Designing a nanobody against a Thermoprotei ferredoxin

How does a binder grip a surface where greasy side chains sit among acidic ones? Covering hydrophobic groups is favorable, but burying a charge or a backbone polar group without a partner is costly. That is the problem posed by this ferredoxin from Thermoprotei, and the binder here is a nanobody. Every structure and binding effect below is computed, and none is measured.

Target sequence: MVKYKVSIDKDTCIGDGICISICPEVFEFDDEGKARIVEKYREEGKEYTGLVDASGELEDCLNQSEAMCPTQAIKLFKLE

Starting nanobody: QVQLVESGGGLVQAGGSLRLSCTASGRIDLIYVVAWFRQAPGKERDRVSAITWRGGDTWYHDSVKGRFTISRDNAKNTVYLQMNSLKPEDTAVYYCAATVILDFELALYYEYWGQGTQVTVSS

Predicted structure:
């Protein structure tokens, strides 16, 4: 189990929906058609920053979302 | 590797309804997002709605929220756009488009497009 801080840079997000399709447990569309973090994982009062304890398939889809983002809008930071 | 075919366009009076269909064939296993775009004469092509292929999460442009509904039928590999309460400003060519991820994890953003279907809303 690895703890991740996940952030989305809304300014660079192009709203293509890739990360949402890859990792729908963590990401959803916001009102503007860009990616946001689902309420379950949001930091208090934040829509685009979250904390996820991940292993297995969840860790895999998080990393895939970061890797597949064309503008590098999604950032993962491992917390130790 | 993916083909998209739209249908369901036509002429309708303001306040009326149309249902557009977008049927996918070929390597549909590569599809991750499908969206409907529209382009009115002299204007840019704008995205009006999107749906994720697996999770079914949806998005709508503010100009169509509450009037349009995007959905999919996985058994038919078809995405629908139900357009209600149509207005003359909805007049446009409507396109469906797909974002895919290739076998080497290369994302191709809205790489595949249908031919377009004309929607005309008379006042």
């Amino acid at each position: 189990m690895v703890k991740y801080k996940v952030s989305i840079d809304k300014d660079t997000c192009i709203g293509d929906g890739i990360c949402i399709s890859i990792c729908p447990e963590v990401f959803e569309f916001d009102d503007e058609g860009k990616a946001r973090i689902v309420e379950k994982y949001r930091e208090e009062g934040k829509e685009y920053t979250g904390l996820v304890d991940a292993s297995g398939e969840l860790e895999d889809c998080l990393n895939q979302s970061e890797a597949m983002c064309p503008t590098q809008a999604i950032k993962l930071f491992k917390l130790e | 590797q993916v083909q998209l075919v739209e249908s369901g366009g036509g002429l309708v009076q303001a306040g009326g309804s149309l249902r557009l269909s977008c049927t996918a064939s070929g390597r549909i296993d590569l599809i991750y997002v499908v969206a409907w775009f529209r382009q009115a004469p002299g204007k840019e092509r704008d995205r009006v709605s999107a749906i994720t292929w697996r999770g079914g999460d949806t998005w709508y442009h503010d100009s169509v929220k509450g009037r349009f509904t995007i959905s999919r039928d996985n058994a038919k590999n078809t995405v629908y756009l139900q357009m209600n309460s149509l207005k003359p400003e909805d007049t446009a060519v409507y396109y469906c488009a797909a974002t895919v991820i290739l076998d080497f994890e290369l994302a191709l953003y809205y790489e595949y497009w249908g031919q377009g279907t004309q929607v005309t809303v008379s006042s």

Numbering runs sequentially along each chain, with no antibody scheme. Mutations are always in the binder, mostly in its binding loops, CDR1 to CDR3. Each step mutates the incumbent, the best design so far, and is judged against it.

Step 1. Y109L changes a CDR3 tyrosine that rests against target D16. True or false: this variant would outperform the incumbent in binding.

Result: False; the two are predicted to tie, so the starting design stays. Leucine touches target I14, D16, I18 and P70, but the wider contact brings no clear gain.

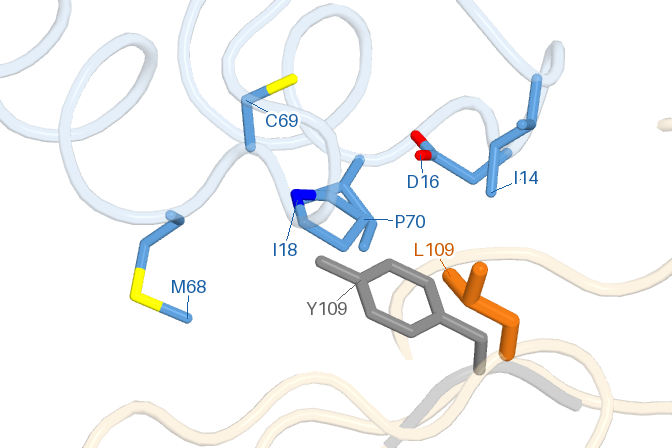
Y109L beside target I14, D16, I18 and P70, with the old side chain gray, the new one orange and target residues blue. Each close-up shows one of several predicted models, with close polar atoms joined by dashes; only those that persist from model to model count as bonds in the text.

Step 2. In CDR1, Y32 lies against target S21 and I22 and hydrogen-bonds to S21 through its backbone. What is your call on Y32M: keep, cut or indifferent?

Result: Indifferent; predicted binding is flat, and the incumbent stands. Methionine preserves these contacts, which suggests that the ring is dispensable.

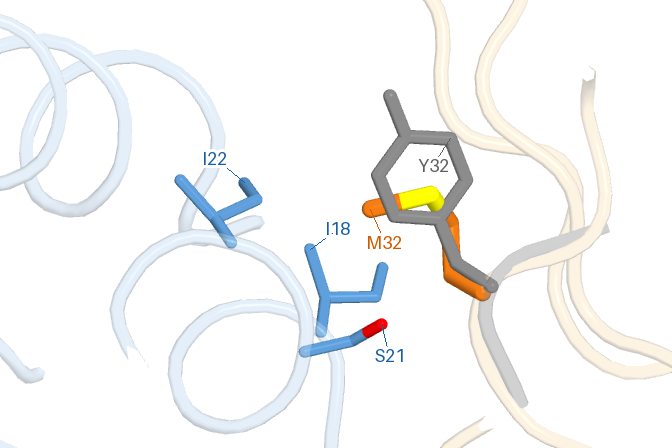
Y32M with target I18, S21 and I22.

Step 3. Y32F alters the same neighbor of target S21 and I22. D57T replaces a CDR2 residue that touches target I20, E28 and F29 and hydrogen-bonds to the F29 backbone. I101S replaces a CDR3 residue nestled against target I18, I22 and M68. Would the trio change binding?

Result: Yes, predicted binding is much weaker, with no reliable placement on the target. Losing hydrophobic cover at 101 or the hydrogen bond at 57 could be responsible, but neither is isolated.

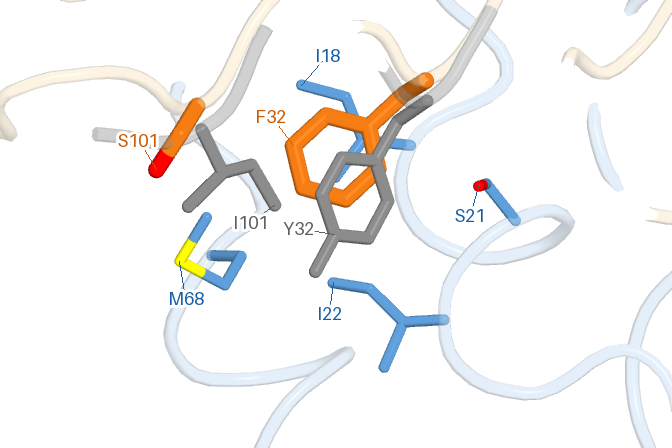
Y32F and I101S near target I18, S21, I22 and M68.

Step 4. V33 in CDR1 contacts target G17. In CDR3, T99 contacts target I18, while L106 has no steady partner. How do V33I, T99R and L106I together compare with the incumbent?

Result: They probably underperform it by far, and the binding geometry becomes uncertain. Larger side chains may crowd the target around G17 and I18, though no single mutation can be blamed.

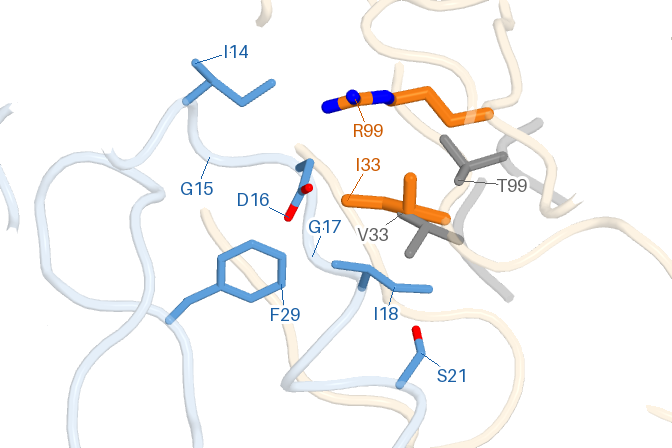
V33I and T99R near target D16, G17 and I18.

Step 5. T52 in CDR2 sits against target I20, S21 and F29. Is T52N expected to enhance or reduce affinity?

Result: It is expected to reduce it sharply, leaving no trustworthy model of the complex. Threonine's compact, branched shape probably fits this largely hydrophobic spot in a way that a polar amide cannot.

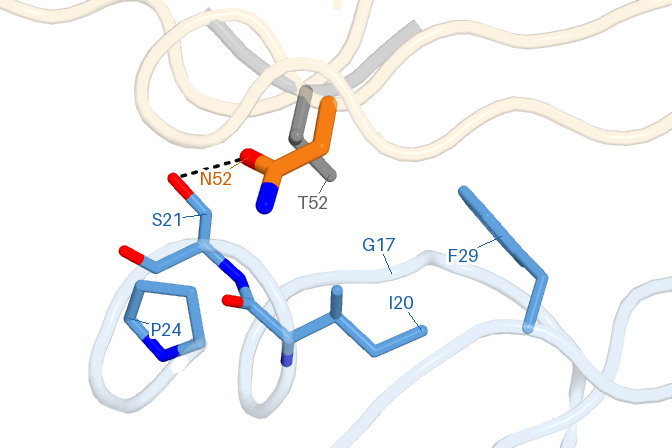
T52N with target I20, S21 and F29.

Step 6. Y110 in CDR3 only grazes target D16. True or false: Y110W would outperform the incumbent.

Result: False; it is predicted to underperform, and its position on the target is unclear. So light a contact does not explain the loss.

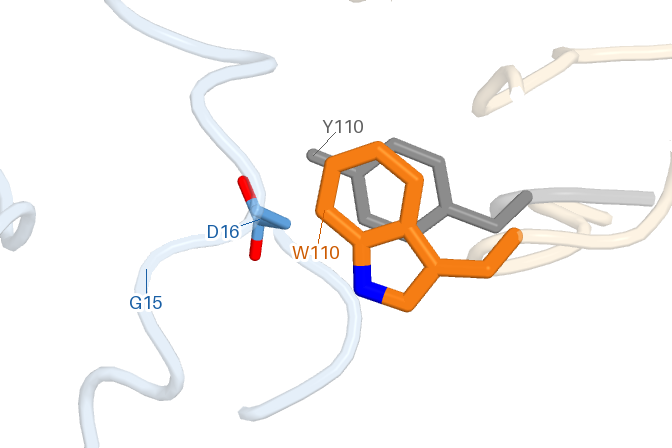
Y110W near target G15 and D16.

Step 7. Y32H, V33S and Y110K change the residues next to target S21 and I22, against target G17, and at the edge of target D16, respectively. Keep, cut or indifferent?

Result: Cut; predicted binding worsens greatly, with no settled arrangement. More polar CDR1 side chains may cover the target helix poorly, but the effects cannot be separated.

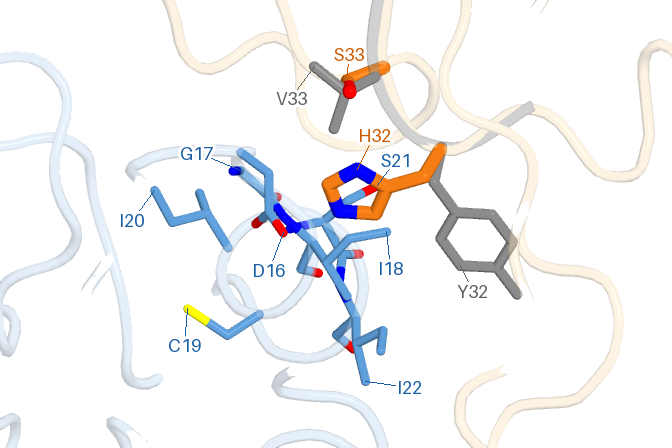
Y32H and V33S, overlaid on the incumbent's pose, near target G17, S21 and I22.

Step 8. R54 in CDR2 brushes target S21. Would R54D make the binder bind any differently?

Result: Yes, more weakly in the prediction, and the docking is doubtful. Swapping a positive charge for a negative one plausibly adds repulsion from this acidic target.

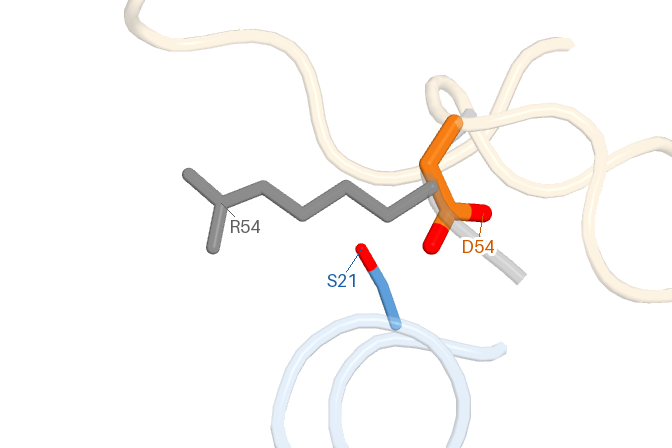
R54D beside target S21.

Step 9. E105 in CDR3 leans on target M68. Evaluate E105W against the incumbent.

Result: It probably matches the incumbent, which stays. Tryptophan reaches target Q64 as well as M68, yet neither the added surface nor the removed charge seems to matter here.

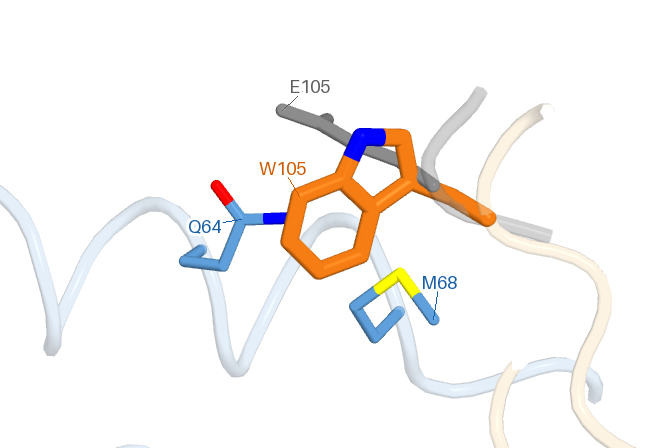
E105W with target Q64 and M68.

Step 10. A107 in CDR3 makes only glancing contact with target I18 and M68. Is A107G expected to enhance or reduce affinity?

Result: A large reduction is expected, and the complex is no longer modelled with confidence. The contacts hardly account for this. Alanine may help hold the loop in shape, whereas glycine frees the backbone.

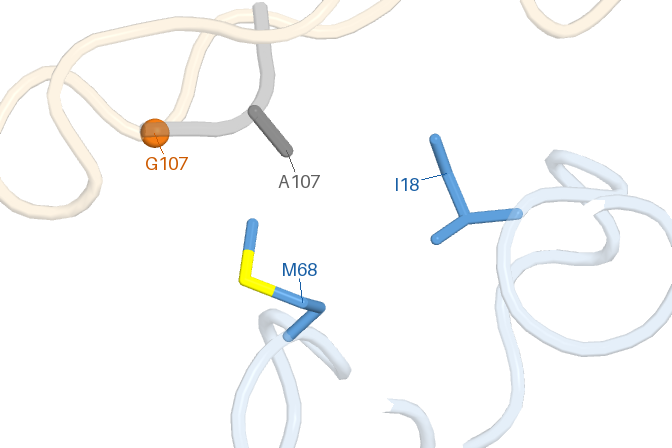
A107G, overlaid on the incumbent's pose, near target I18 and M68.

Step 11. W59 in CDR2 covers target F29, E32 and G33 and hydrogen-bonds to the backbone of target D31. A107 skims target I18 and M68, and Y109 meets target D16. True or false: W59L with A107Y and Y109M would outperform the incumbent.

Result: False; it is predicted to fall far behind, without a dependable binding mode. Leucine lacks tryptophan's broad ring and hydrogen-bond donor, a likely cost, though the other mutations may contribute.

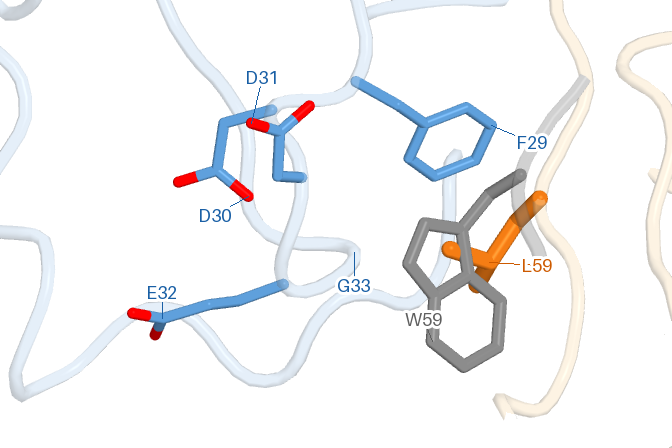
W59L beside target F29, D31, E32 and G33.

Step 12. T52W puts a large aromatic ring where threonine meets target I20, S21 and F29. Keep, cut or indifferent?

Result: Cut; predicted binding drops steeply, and no convincing pose emerges. Together with T52N, this suggests a snug site where both size and shape count.

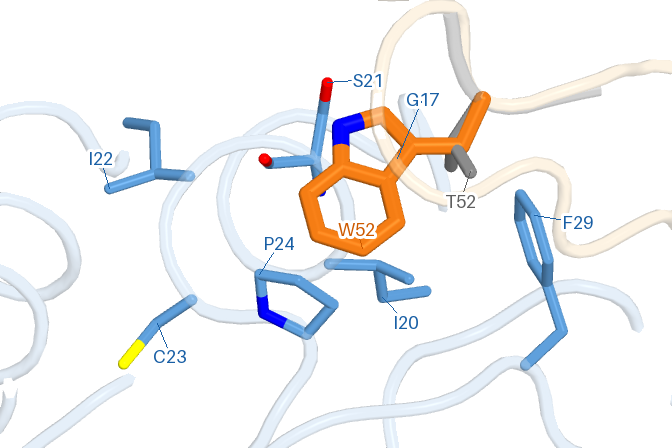
T52W, overlaid on the incumbent's pose, near target I20, S21 and F29.

Step 13. W53 in CDR2 lightly contacts target S21, F104 in CDR3 has no steady partner, and Y109 rests on target D16. Would W53M, F104Y and Y109L together change binding?

Result: Yes, predicted binding is stronger, and all three are carried into a new incumbent. M53 forms a backbone hydrogen bond to target S21, L109 touches target I14, D16 and P70, and Y104 still lacks a steady contact. Y109L alone tied, so the gain probably involves the other mutations, perhaps by letting CDR2 settle against the helix.

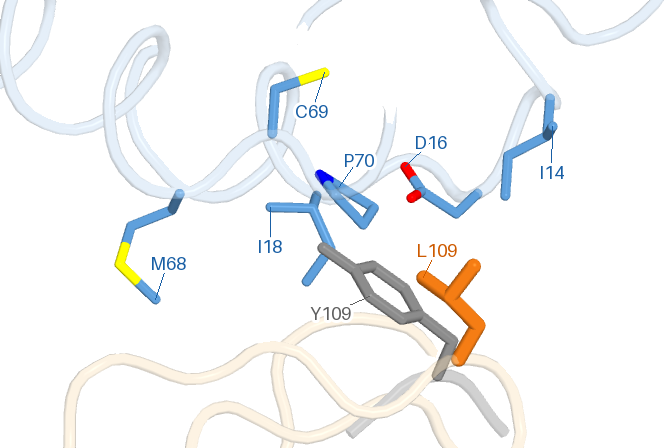
Y109L with target I14, D16 and P70.

Step 14. E105 now only brushes target M68. How does E105V compare with the incumbent?

Result: It probably matches it and is not adopted. Valine also just brushes M68, while binder I101 and A107 lose contact with target I18. Position 105 again looks tolerant.

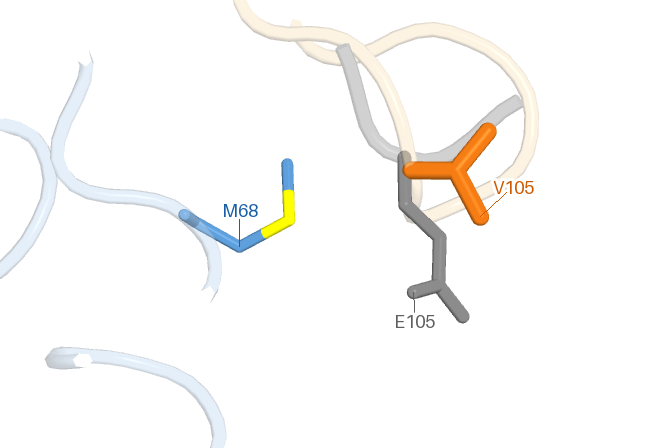
E105V near target M68.

Step 15. Y32 here contacts target I18, S21 and I22, L106 grazes target M68, and A107 rests on target I18. Are Y32N, L106Y and A107S together expected to enhance or reduce affinity?

Result: They are expected to reduce it. N32 keeps the backbone hydrogen bond and adds a further bond to target S21, but leaves the isoleucines. Y106 skims target M68, S107 skims I18 and M68, and binder L109 loses target P70. The polar gain may not repay the lost hydrophobic contact.

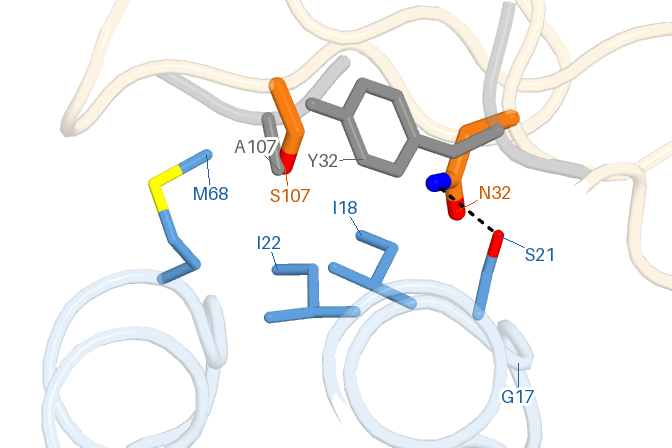
Y32N and A107S near target I18, S21, I22 and M68.

Step 16. T99 sits against target I18. True or false: T99K would outperform the incumbent.

Result: True, it is predicted to do better and becomes the incumbent. K99 contacts target D16 and I18, so its hydrocarbon stem may cover the isoleucine while its charge complements the aspartate. Binder Y104 gains target Q64, and A107 and L109 gain target M68. In exchange, D57 loses target I20, A107 loses I18 and L109 loses D16. Arginine at 99 fared badly in step 4, but it came with other mutations.

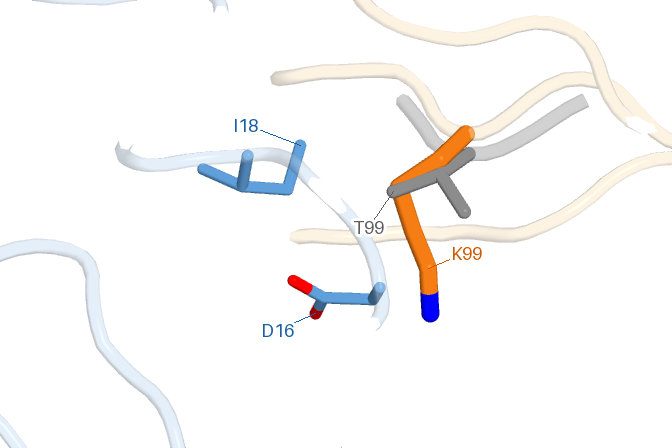
T99K with target D16 and I18.

Step 17. In this incumbent, Y32 lies on target S21 and I22, with its backbone hydrogen bond to S21. What is your call on Y32M: keep, cut or indifferent?

Result: Keep; predicted binding improves, giving a new incumbent. M32 retains those contacts and also reaches target I18. The same mutation tied in step 2, so the flexible side chain may pay off only after the intervening changes.

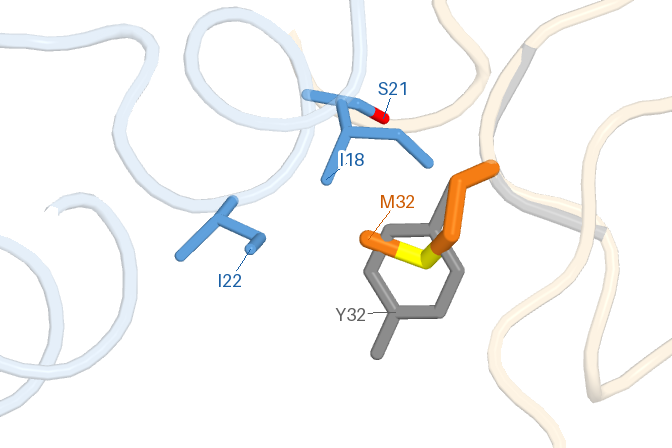
Y32M beside target I18, S21 and I22.

Step 18. M32 touches target I18, S21 and I22. In CDR2, T52 meets target I20, S21 and F29, and T58 grazes F29. Would M32V, T52K and T58I together change binding?

Result: Yes, predicted binding is far weaker, with no secure placement, and the incumbent stands. T52K is a likely suspect given the earlier losses at 52, though it is not isolated.

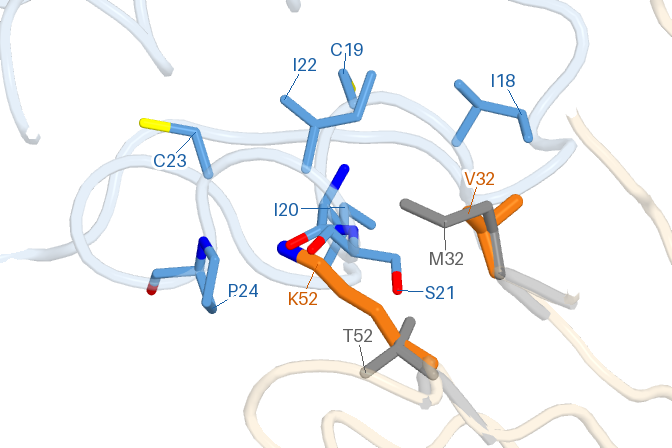
T52K and M32V, overlaid on the incumbent's pose, near target I18, I20, S21 and I22.

The best design overall comes from step 17 and carries Y32M, W53M, T99K, F104Y and Y109L. It is predicted to bind far better than the start, with a confidently modelled interface.

Final nanobody: QVQLVESGGGLVQAGGSLRLSCTASGRIDLIMVVAWFRQAPGKERDRVSAITMRGGDTWYHDSVKGRFTISRDNAKNTVYLQMNSLKPEDTAVYYCAAKVILDYELALLYEYWGQGTQVTVSS

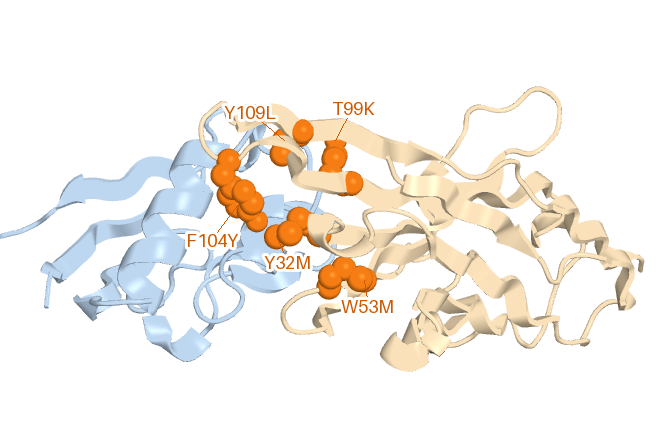
The final complex, with the target pale blue, the binder pale orange and the side chains that differ from the start as orange spheres.

What does this target want from a binder? The predictions favor hydrophobic cover over target I18, I22, M68 and P70, supplied by binder M32, I101, A107 and L109, with lysine at 99 spanning target I18 and D16. They favor a small threonine at 52 against target I20, S21 and F29, and backbone hydrogen bonds from binder 32, 53 and 54 to target S21.

The favored design also keeps V33 against target G17, D57 and W59 bonded to the target backbone at F29 and D31, and framework R47 bonded to it at G15 and G33. These residues were never changed alone, so their individual worth is uncertain.

Position 105 appears forgiving. The predictions argue against asparagine or bulk at 52, aspartate at 54, glycine at 107 and tryptophan at 110, and more tentatively against polar replacements for the residues that cover the target's isoleucines.